Refining a minibinder against a DUF4326 protein

The starting design is a 94-residue minibinder that lays a strand and a helix against a DUF4326 domain-containing protein from Streptomycetaceae. The structures here are computed, and so is every judgment that a change raises, lowers or preserves binding.

Target: MSPTRIKRERTRGWRAPEGAIYVGRGTAWGNPYAVVRQADGLYGIPDPIDSLSTWATFDYERDARAEAALLFRAWIAERPTLIARARRELAGRNLMCWCPLDQPCHADVLLELANGGDQ

Starting design: VKKYKHPPVHLSVRRGEITLTLYNSDGSVVGIVPLDGLSPEDIIRRLKKYMQKDPVGREVVRILEEEVKKRPMTFSALLFLLHRLWRELKEENQ

Modelled complex:
């Protein structure tokens, strides 16, 4: 059974599937390169060092989320201890975040790292 | 501790246009660099062309050219490194 992404929902009565691990903001697995829909309708990635500044701005949500996921990949590549932890704790587990399932997400990166070809 | 109120480098991907804007530490614009695509060769080629009169820009290009010779780098990895280098080099009184 291949692990997959699960979208966390805000609807009343929704509950996380058993065994899913939340990998969003506030956890060790969170992507420091968030995607934010701005008041002007554009999609921004705030600077993780200074959230009042903007790292990147995009017309389309998919492009912003794709870049955010690639930035996460570059970011976590410098953190081998976190990668090793992902392999221990996330392997075989469904990963949950707020991102729509039809959009790129840092959870896709975590699935690859945790369940890579060294199994 | 005071933090910058502006990005050192900003990527814009809007209406079919891809642009990098590079800033001084005071928030003024040093350069605006149009890119042809989201590819690692575009960052280096376009920085080289549009930032050739800025000493920090030339040094950043030199470092990026050396890094891609050592190993393949994606657009996002180069952008990540550009951000770091530009922030560091522009904050120096040199």
């Amino acid at each position: 059974m291949s692990p997959t992404r699960i979208k966390r929902e805000r609807t009343r009565g929704w509950r996380a599937p058993e065994g899913a691990i939340y990998v969003g903001r506030g956890t060790a697995w969170g992507n420091p390169y968030a995607v934010v829909r701005q008041a002007d309708g554009l999609y921004g990635i705030p600077d993780p060092i200074d959230s009042l500044s903007t790292w990147a701005t995009f017309d389309y949500e998919r492009d912003a989320r794709a870049e955010a996921a690639l930035l996460f990949r570059a970011w976590i590549a410098e953190r081998p201890t976190l990668i090793a932890r992902a392999r221990r704790e996330l392997a075989g587990r469904n990963l949950m975040c707020w991102c729509p399932l039809d959009q790129p997400c840092h959870a896709d990166v975590l699935l690859e790292l945790a369940n890579g070809g060294d199994q | 501790v005071k933090k910058y109120k502006h990005p050192p480098v900003h990527l814009s991907v809007r209406r079919g246009e891809i642009t990098l804007t590079l800033y001084n530490s005071d928030g003024s614009v040093v350069g605006i660099v149009p890119l042809d695509g989201l590819s690692p060769e575009d960052i280096i080629r376009r920085l080289k062309k549009y930032m050739q009169k800025d000493p920090v820009g030339r040094e950043v290009v030199r470092i990026l050219e050396e890094e891609v010779k050592k190993r393949p780098m994606t657009f996002s990895a180069l952008l990540f490194l550009l951000h770091r280098l530009w922030r560091e080099l522009k904050e120096e009184n040199q």

The binder's first strand pairs with a target strand, with L11 and V13 making backbone hydrogen bonds along target W55, T57 and D59. In the binder's third helix, S76 hydrogen-bonds to target E67, F80 rests against target Y33, and H83 against target W55. Farther along, R84 and R87 form salt bridges with target E78 and D47. Each variant is made from the running best and compared with it, beginning with this design.

Variant 1. Would V9I, V13L and S76Y together be a gain or a loss for binding? Prediction: a large loss. Beforehand, V9 grazes target T54 and W55, V13 lies against target F58, and S76 meets target E67 and L70. All three side chains grow, so crowding is plausible, but the variant cannot be placed reliably on the target and no single cause can be identified.

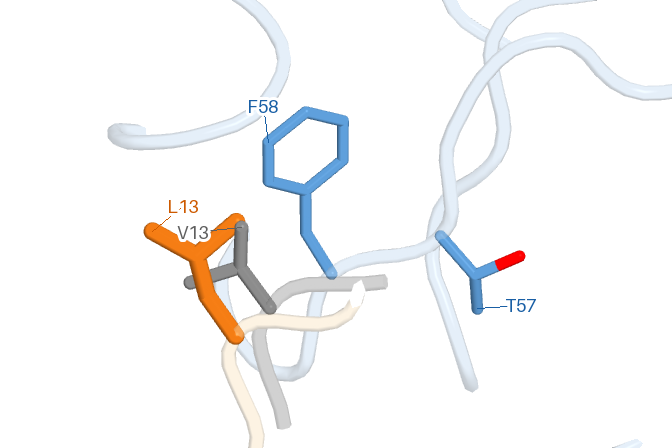
V13L beside target T57 and F58, with the old side chain gray, the new one orange and target residues blue. Each close-up shows one of several predicted models, with close polar atoms joined by dashes; only those that persist from model to model count as bonds in the text.

Variant 2. Is it true that H6Y would leave binding unaffected? Prediction: yes, essentially unaffected. H6, in the binder's opening loop, has a backbone hydrogen bond with target S53, while tyrosine only brushes that residue. The contact seems to matter little, and the running best keeps histidine.

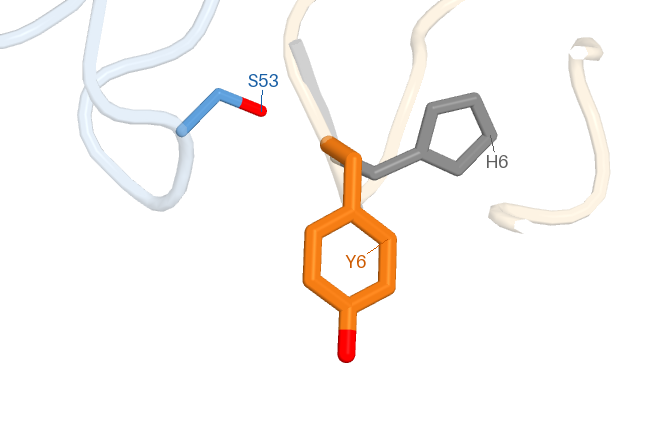
H6Y near target S53.

Variant 3. Verdict on H83Y? Prediction: detrimental. Tyrosine keeps this helix position's contact with target W55 and adds a hydrogen bond to target D47. That looks like progress, so the contacts do not explain the loss. The larger ring may fit less comfortably, and H83 stays.

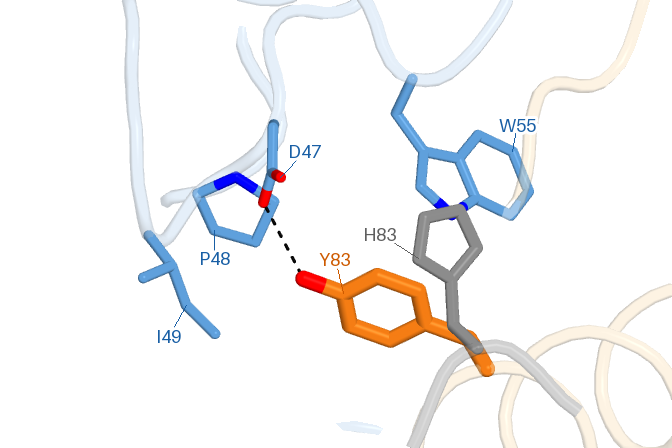
H83Y among target D47, P48, I49 and W55.

Variant 4. With F80Y, does the binder become less sticky toward the target? Prediction: no, it becomes stickier. Phenylalanine rests against target Y33. Tyrosine keeps that contact, also settles against target A74, W75 and E78, and hydrogen-bonds to E78. An aromatic ring with a polar tip probably suits a mostly hydrophobic patch with an acid at its edge. This variant becomes the running best.

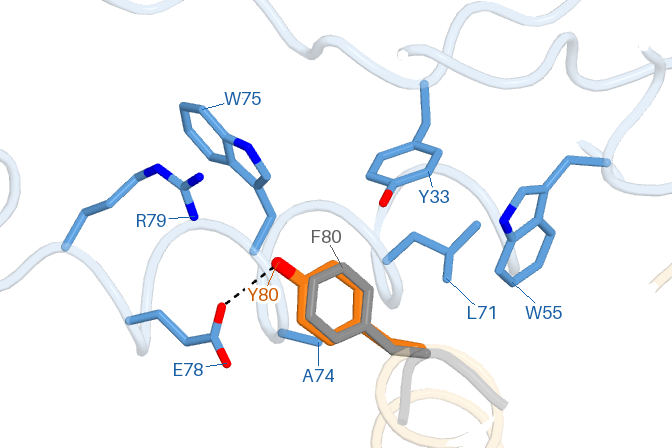
F80Y among target Y33, A74, W75 and E78.

Variant 5. Do E17K, I32V and D42E add up to a gain or a loss? Prediction: a gain. These positions lie in the binder's second strand, third strand and first helix, and none has lasting contact with the target before or after. Contacts offer no explanation, though the added positive charge might suit the acidic site. All three replacements are carried forward.

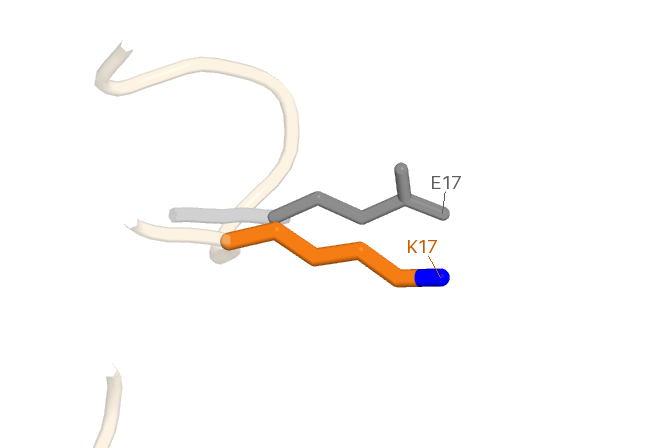
E17K, with no target residue near enough to draw.

Variant 6. Is it true that P7Y, Y80L and H83N would leave binding unchanged? Prediction: no, binding would drop sharply. Tyrosine at loop position 7 loses proline's contacts with target S53 and T54. L80 still finds hydrophobic neighbors but cannot hydrogen-bond to target E78. N83 stays against target W55, without the hydrogen bond that H83 makes to it in the running best. Any of these losses could contribute, and the variant is set aside.

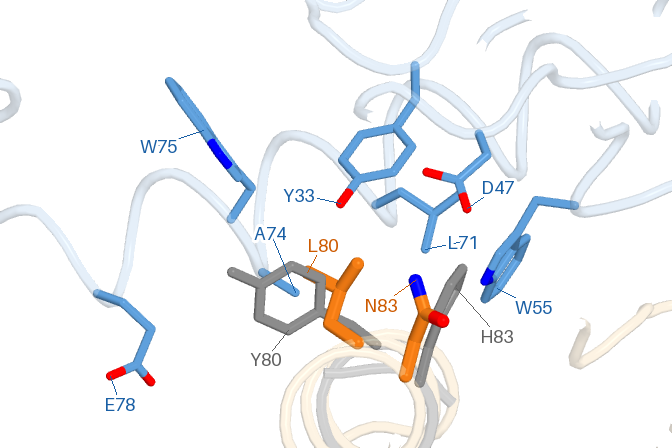
Y80L and H83N near target Y33, W55, W75 and E78.

Variant 7. What is the verdict on H6N, R84Q and R87F? Prediction: strongly detrimental. Position 6 only skims target S53 either way. In the helix, Q84 gives up the salt bridge to target E78, and F87 keeps a contact with target I49 but loses the bridge to target D47. H83 also loses its hydrogen bond to target W55. Removing positive charges that face acids is the likeliest cause, though neither arginine is tested alone.

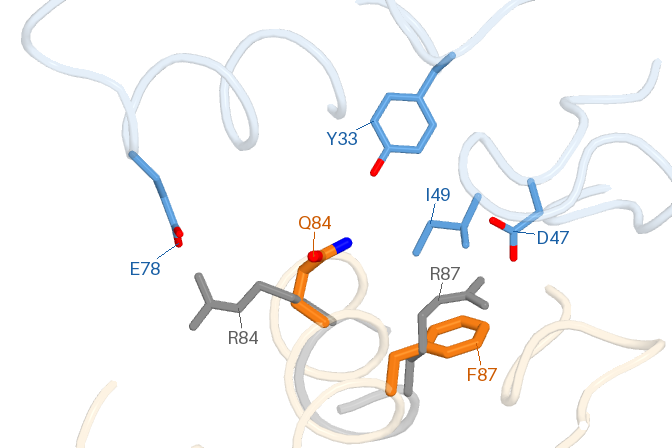
R87F and R84Q near target Y33, D47, I49 and E78.

Variant 8. Does V13L on its own make the binder less sticky? Prediction: yes, much less sticky. Leucine retains valine's backbone hydrogen bonds with target T57 and D59 and its contact with target F58, so the contacts do not reveal why. Valine branches close to the backbone and favors strands, and its compact shape may fit better. This replacement could account for much of the loss in variant 1, and V13 stays.

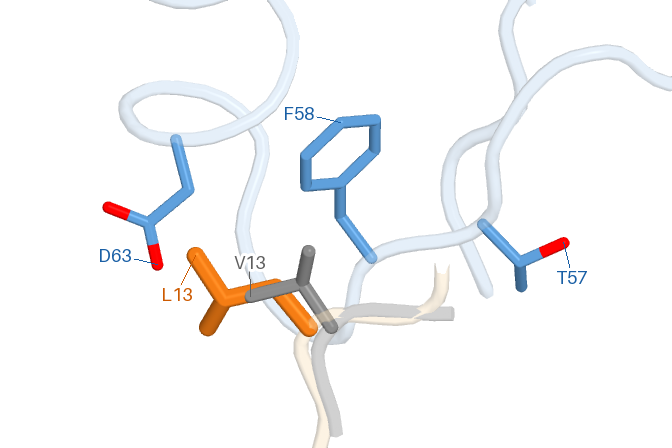
V13L beside target T57, F58 and D63.

Variant 9. Would L11F be a gain or a loss at the paired strand? Prediction: a loss. The backbone hydrogen bonds to target W55 and T57 survive, as does the contact with target A56. The ring trades leucine's contact with target W55 for target F58 and E67, while binder R14 loses touch with target D59. The extra bulk may disturb how the strand sits, and leucine is kept.

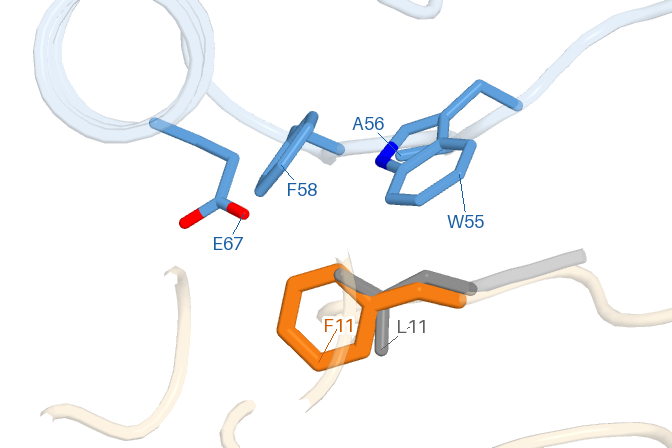
L11F among target W55, A56, F58 and E67.

Variant 10. Is it true that P7I and L82I would make no difference to binding? Prediction: no, binding would rise. Loop position 7 moves from target S53 and T54 to the hydrophobic ring of target W55, a natural partner for isoleucine. Nearby, H10 gains contacts with target W55 and T57, and L11 shifts from target W55 to F58. Helix position 82 stays clear of the target, but could act through the fold, so the credit cannot be divided. Both replacements enter the running best.

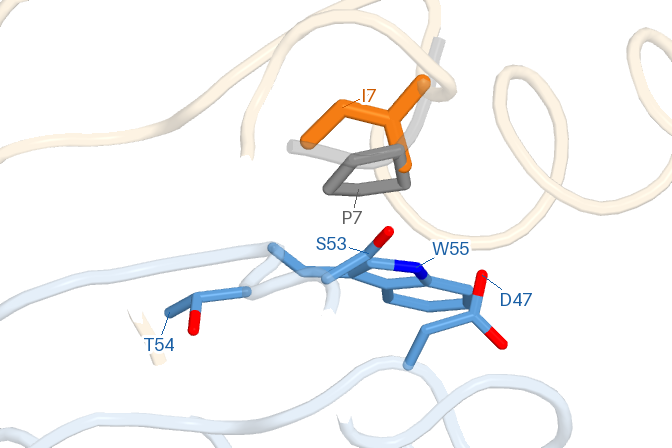
P7I near target D47, S53, T54 and W55.

Variant 11. Verdict on E92R? Prediction: neutral. Near the end of the binder's third helix, neither side chain engages the target. Extra positive charge evidently does not help everywhere, even against an acidic site, and E92 remains.

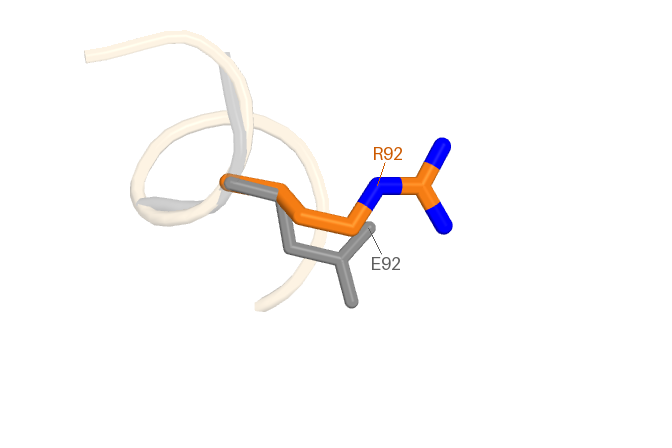
E92R, with no target residue within drawing distance.

Variant 12. With Y80K and R84K, does the binder become less sticky? Prediction: yes, by a wide margin. K80 forms a salt bridge with target E78 and still touches target W75, but loses tyrosine's contacts with target Y33 and A74. K84 lets go of target E78 altogether. Charge alone seems a poor substitute for the ring and arginine's longer reach, and neither lysine is kept.

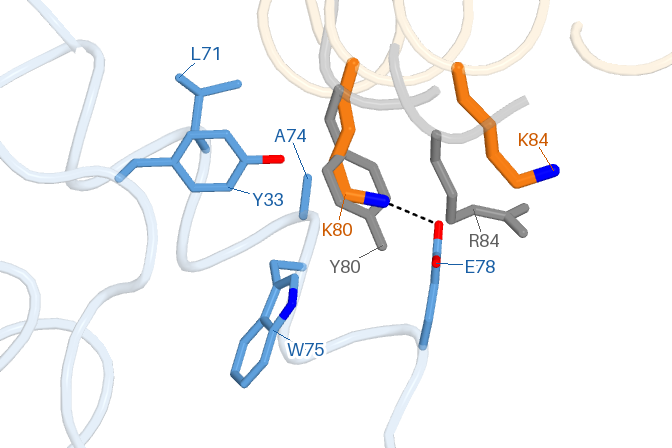
Y80K and R84K near target Y33, A74, W75 and E78.

Variant 13. Would L22I, D36N and R46K bring a gain or a loss? Prediction: a gain. These sit in the binder's second strand, a loop and the first helix, with no persistent target contacts before or after. The contacts that H10 and L11 gained in variant 10 actually disappear, so the interface does not explain the result. An effect on the binder's own fold is possible. All three join the running best.

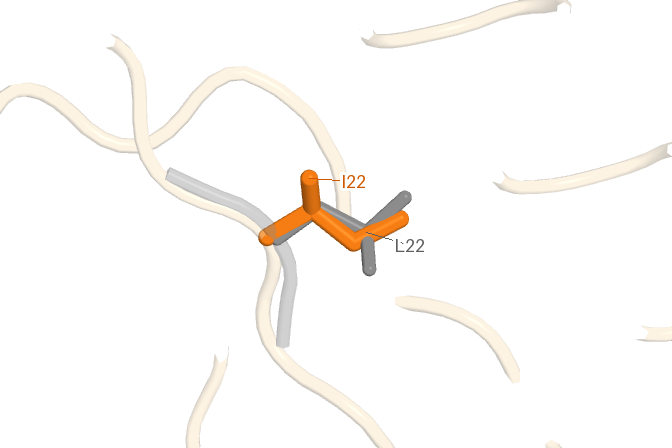
L22I, with no target residue close enough to show.

Variant 14. Is it true that V13T and H83I would leave binding as it is? Prediction: no, binding would drop. T13 is shaped like valine but more polar, and it stays against target F58 while losing the backbone hydrogen bond with target D59. I83 touches target W55 but cannot make histidine's hydrogen bond. New contacts from H10 and R14, including a salt bridge from R14 to target D59, apparently do not compensate. The running best stands.

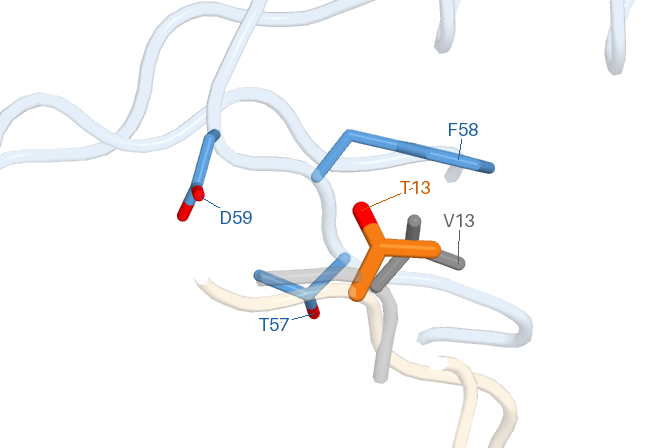
V13T beside target T57, F58 and D59.

Variant 15. And the verdict on Y80L with H83N? Prediction: strongly detrimental. By now Y80 hydrogen-bonds to target E78 and R79, and leucine loses these bonds while keeping hydrophobic contacts. N83 again lacks the hydrogen bond to target W55, which suggests that mere contact is not enough at this pair of positions. The pair is costly even without the P7Y of variant 6, and it is discarded.

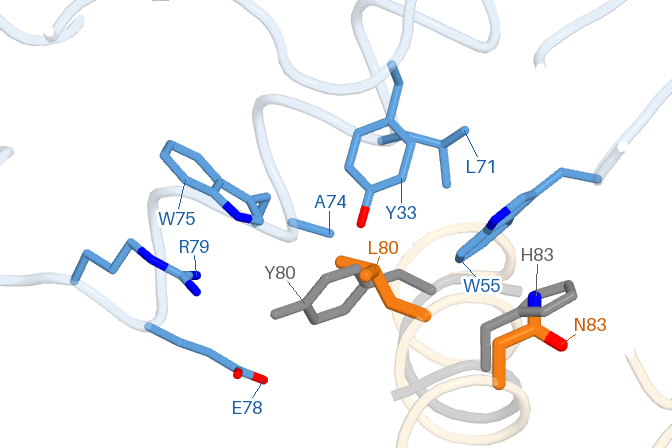
Y80L and H83N among target Y33, W55, W75, E78 and R79.

Variant 16. Do V13I, S76R and R87L make the binder less sticky? Prediction: yes, far less sticky. The replacements enlarge the valine beside target F58, put a long side chain where serine meets target E67, and remove the charge facing target D47. No dependable bound arrangement emerges, so the new contacts are unknown and the blame cannot be assigned. None is carried forward.

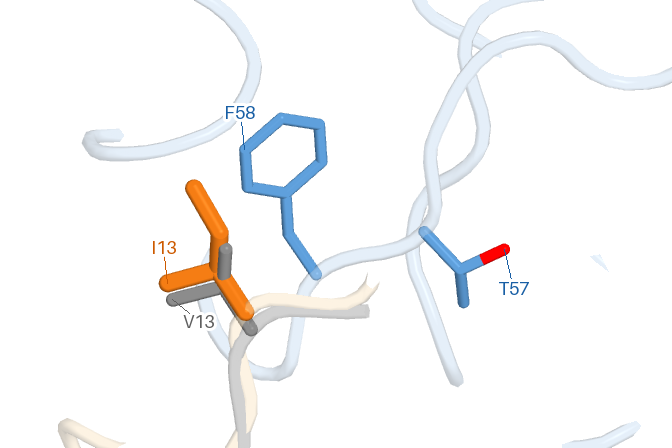
V13I beside target T57 and F58.

The overall best is variant 13, which carries P7I, E17K, L22I, I32V, D36N, D42E, R46K, F80Y and L82I. It is predicted to bind far better than the starting design, with a confidently modelled interface.

Final design: VKKYKHIPVHLSVRRGKITLTIYNSDGSVVGVVPLNGLSPEEIIRKLKKYMQKDPVGREVVRILEEEVKKRPMTFSALLYLIHRLWRELKEENQ

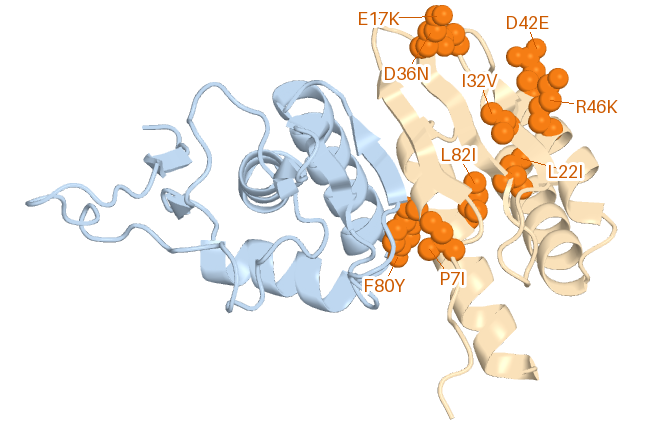
The final complex, with the target pale blue, the binder pale orange and side chains that differ from the start as orange spheres.

So what does this target want? The predictions favor a binder strand paired along target W55 to D59, with compact hydrophobic side chains: leucine at 11 and valine at 13. Enlarging either one alone lowers predicted binding, even with the backbone pairing intact.

On the binder's helix, they favor tyrosine at 80, with its ring against target Y33, A74 and W75 and its hydroxyl available to target E78. They also favor histidine at 83, touching and hydrogen-bonding to target W55. A small polar serine at 76 and arginines at 84 and 87, facing target E78 and D47, appear worth keeping, though that evidence comes only from combined replacements. The changes to avoid are those that add bulk at 11, 13, 76 or 83, remove the ring at 80, or give up the arginines' salt bridges.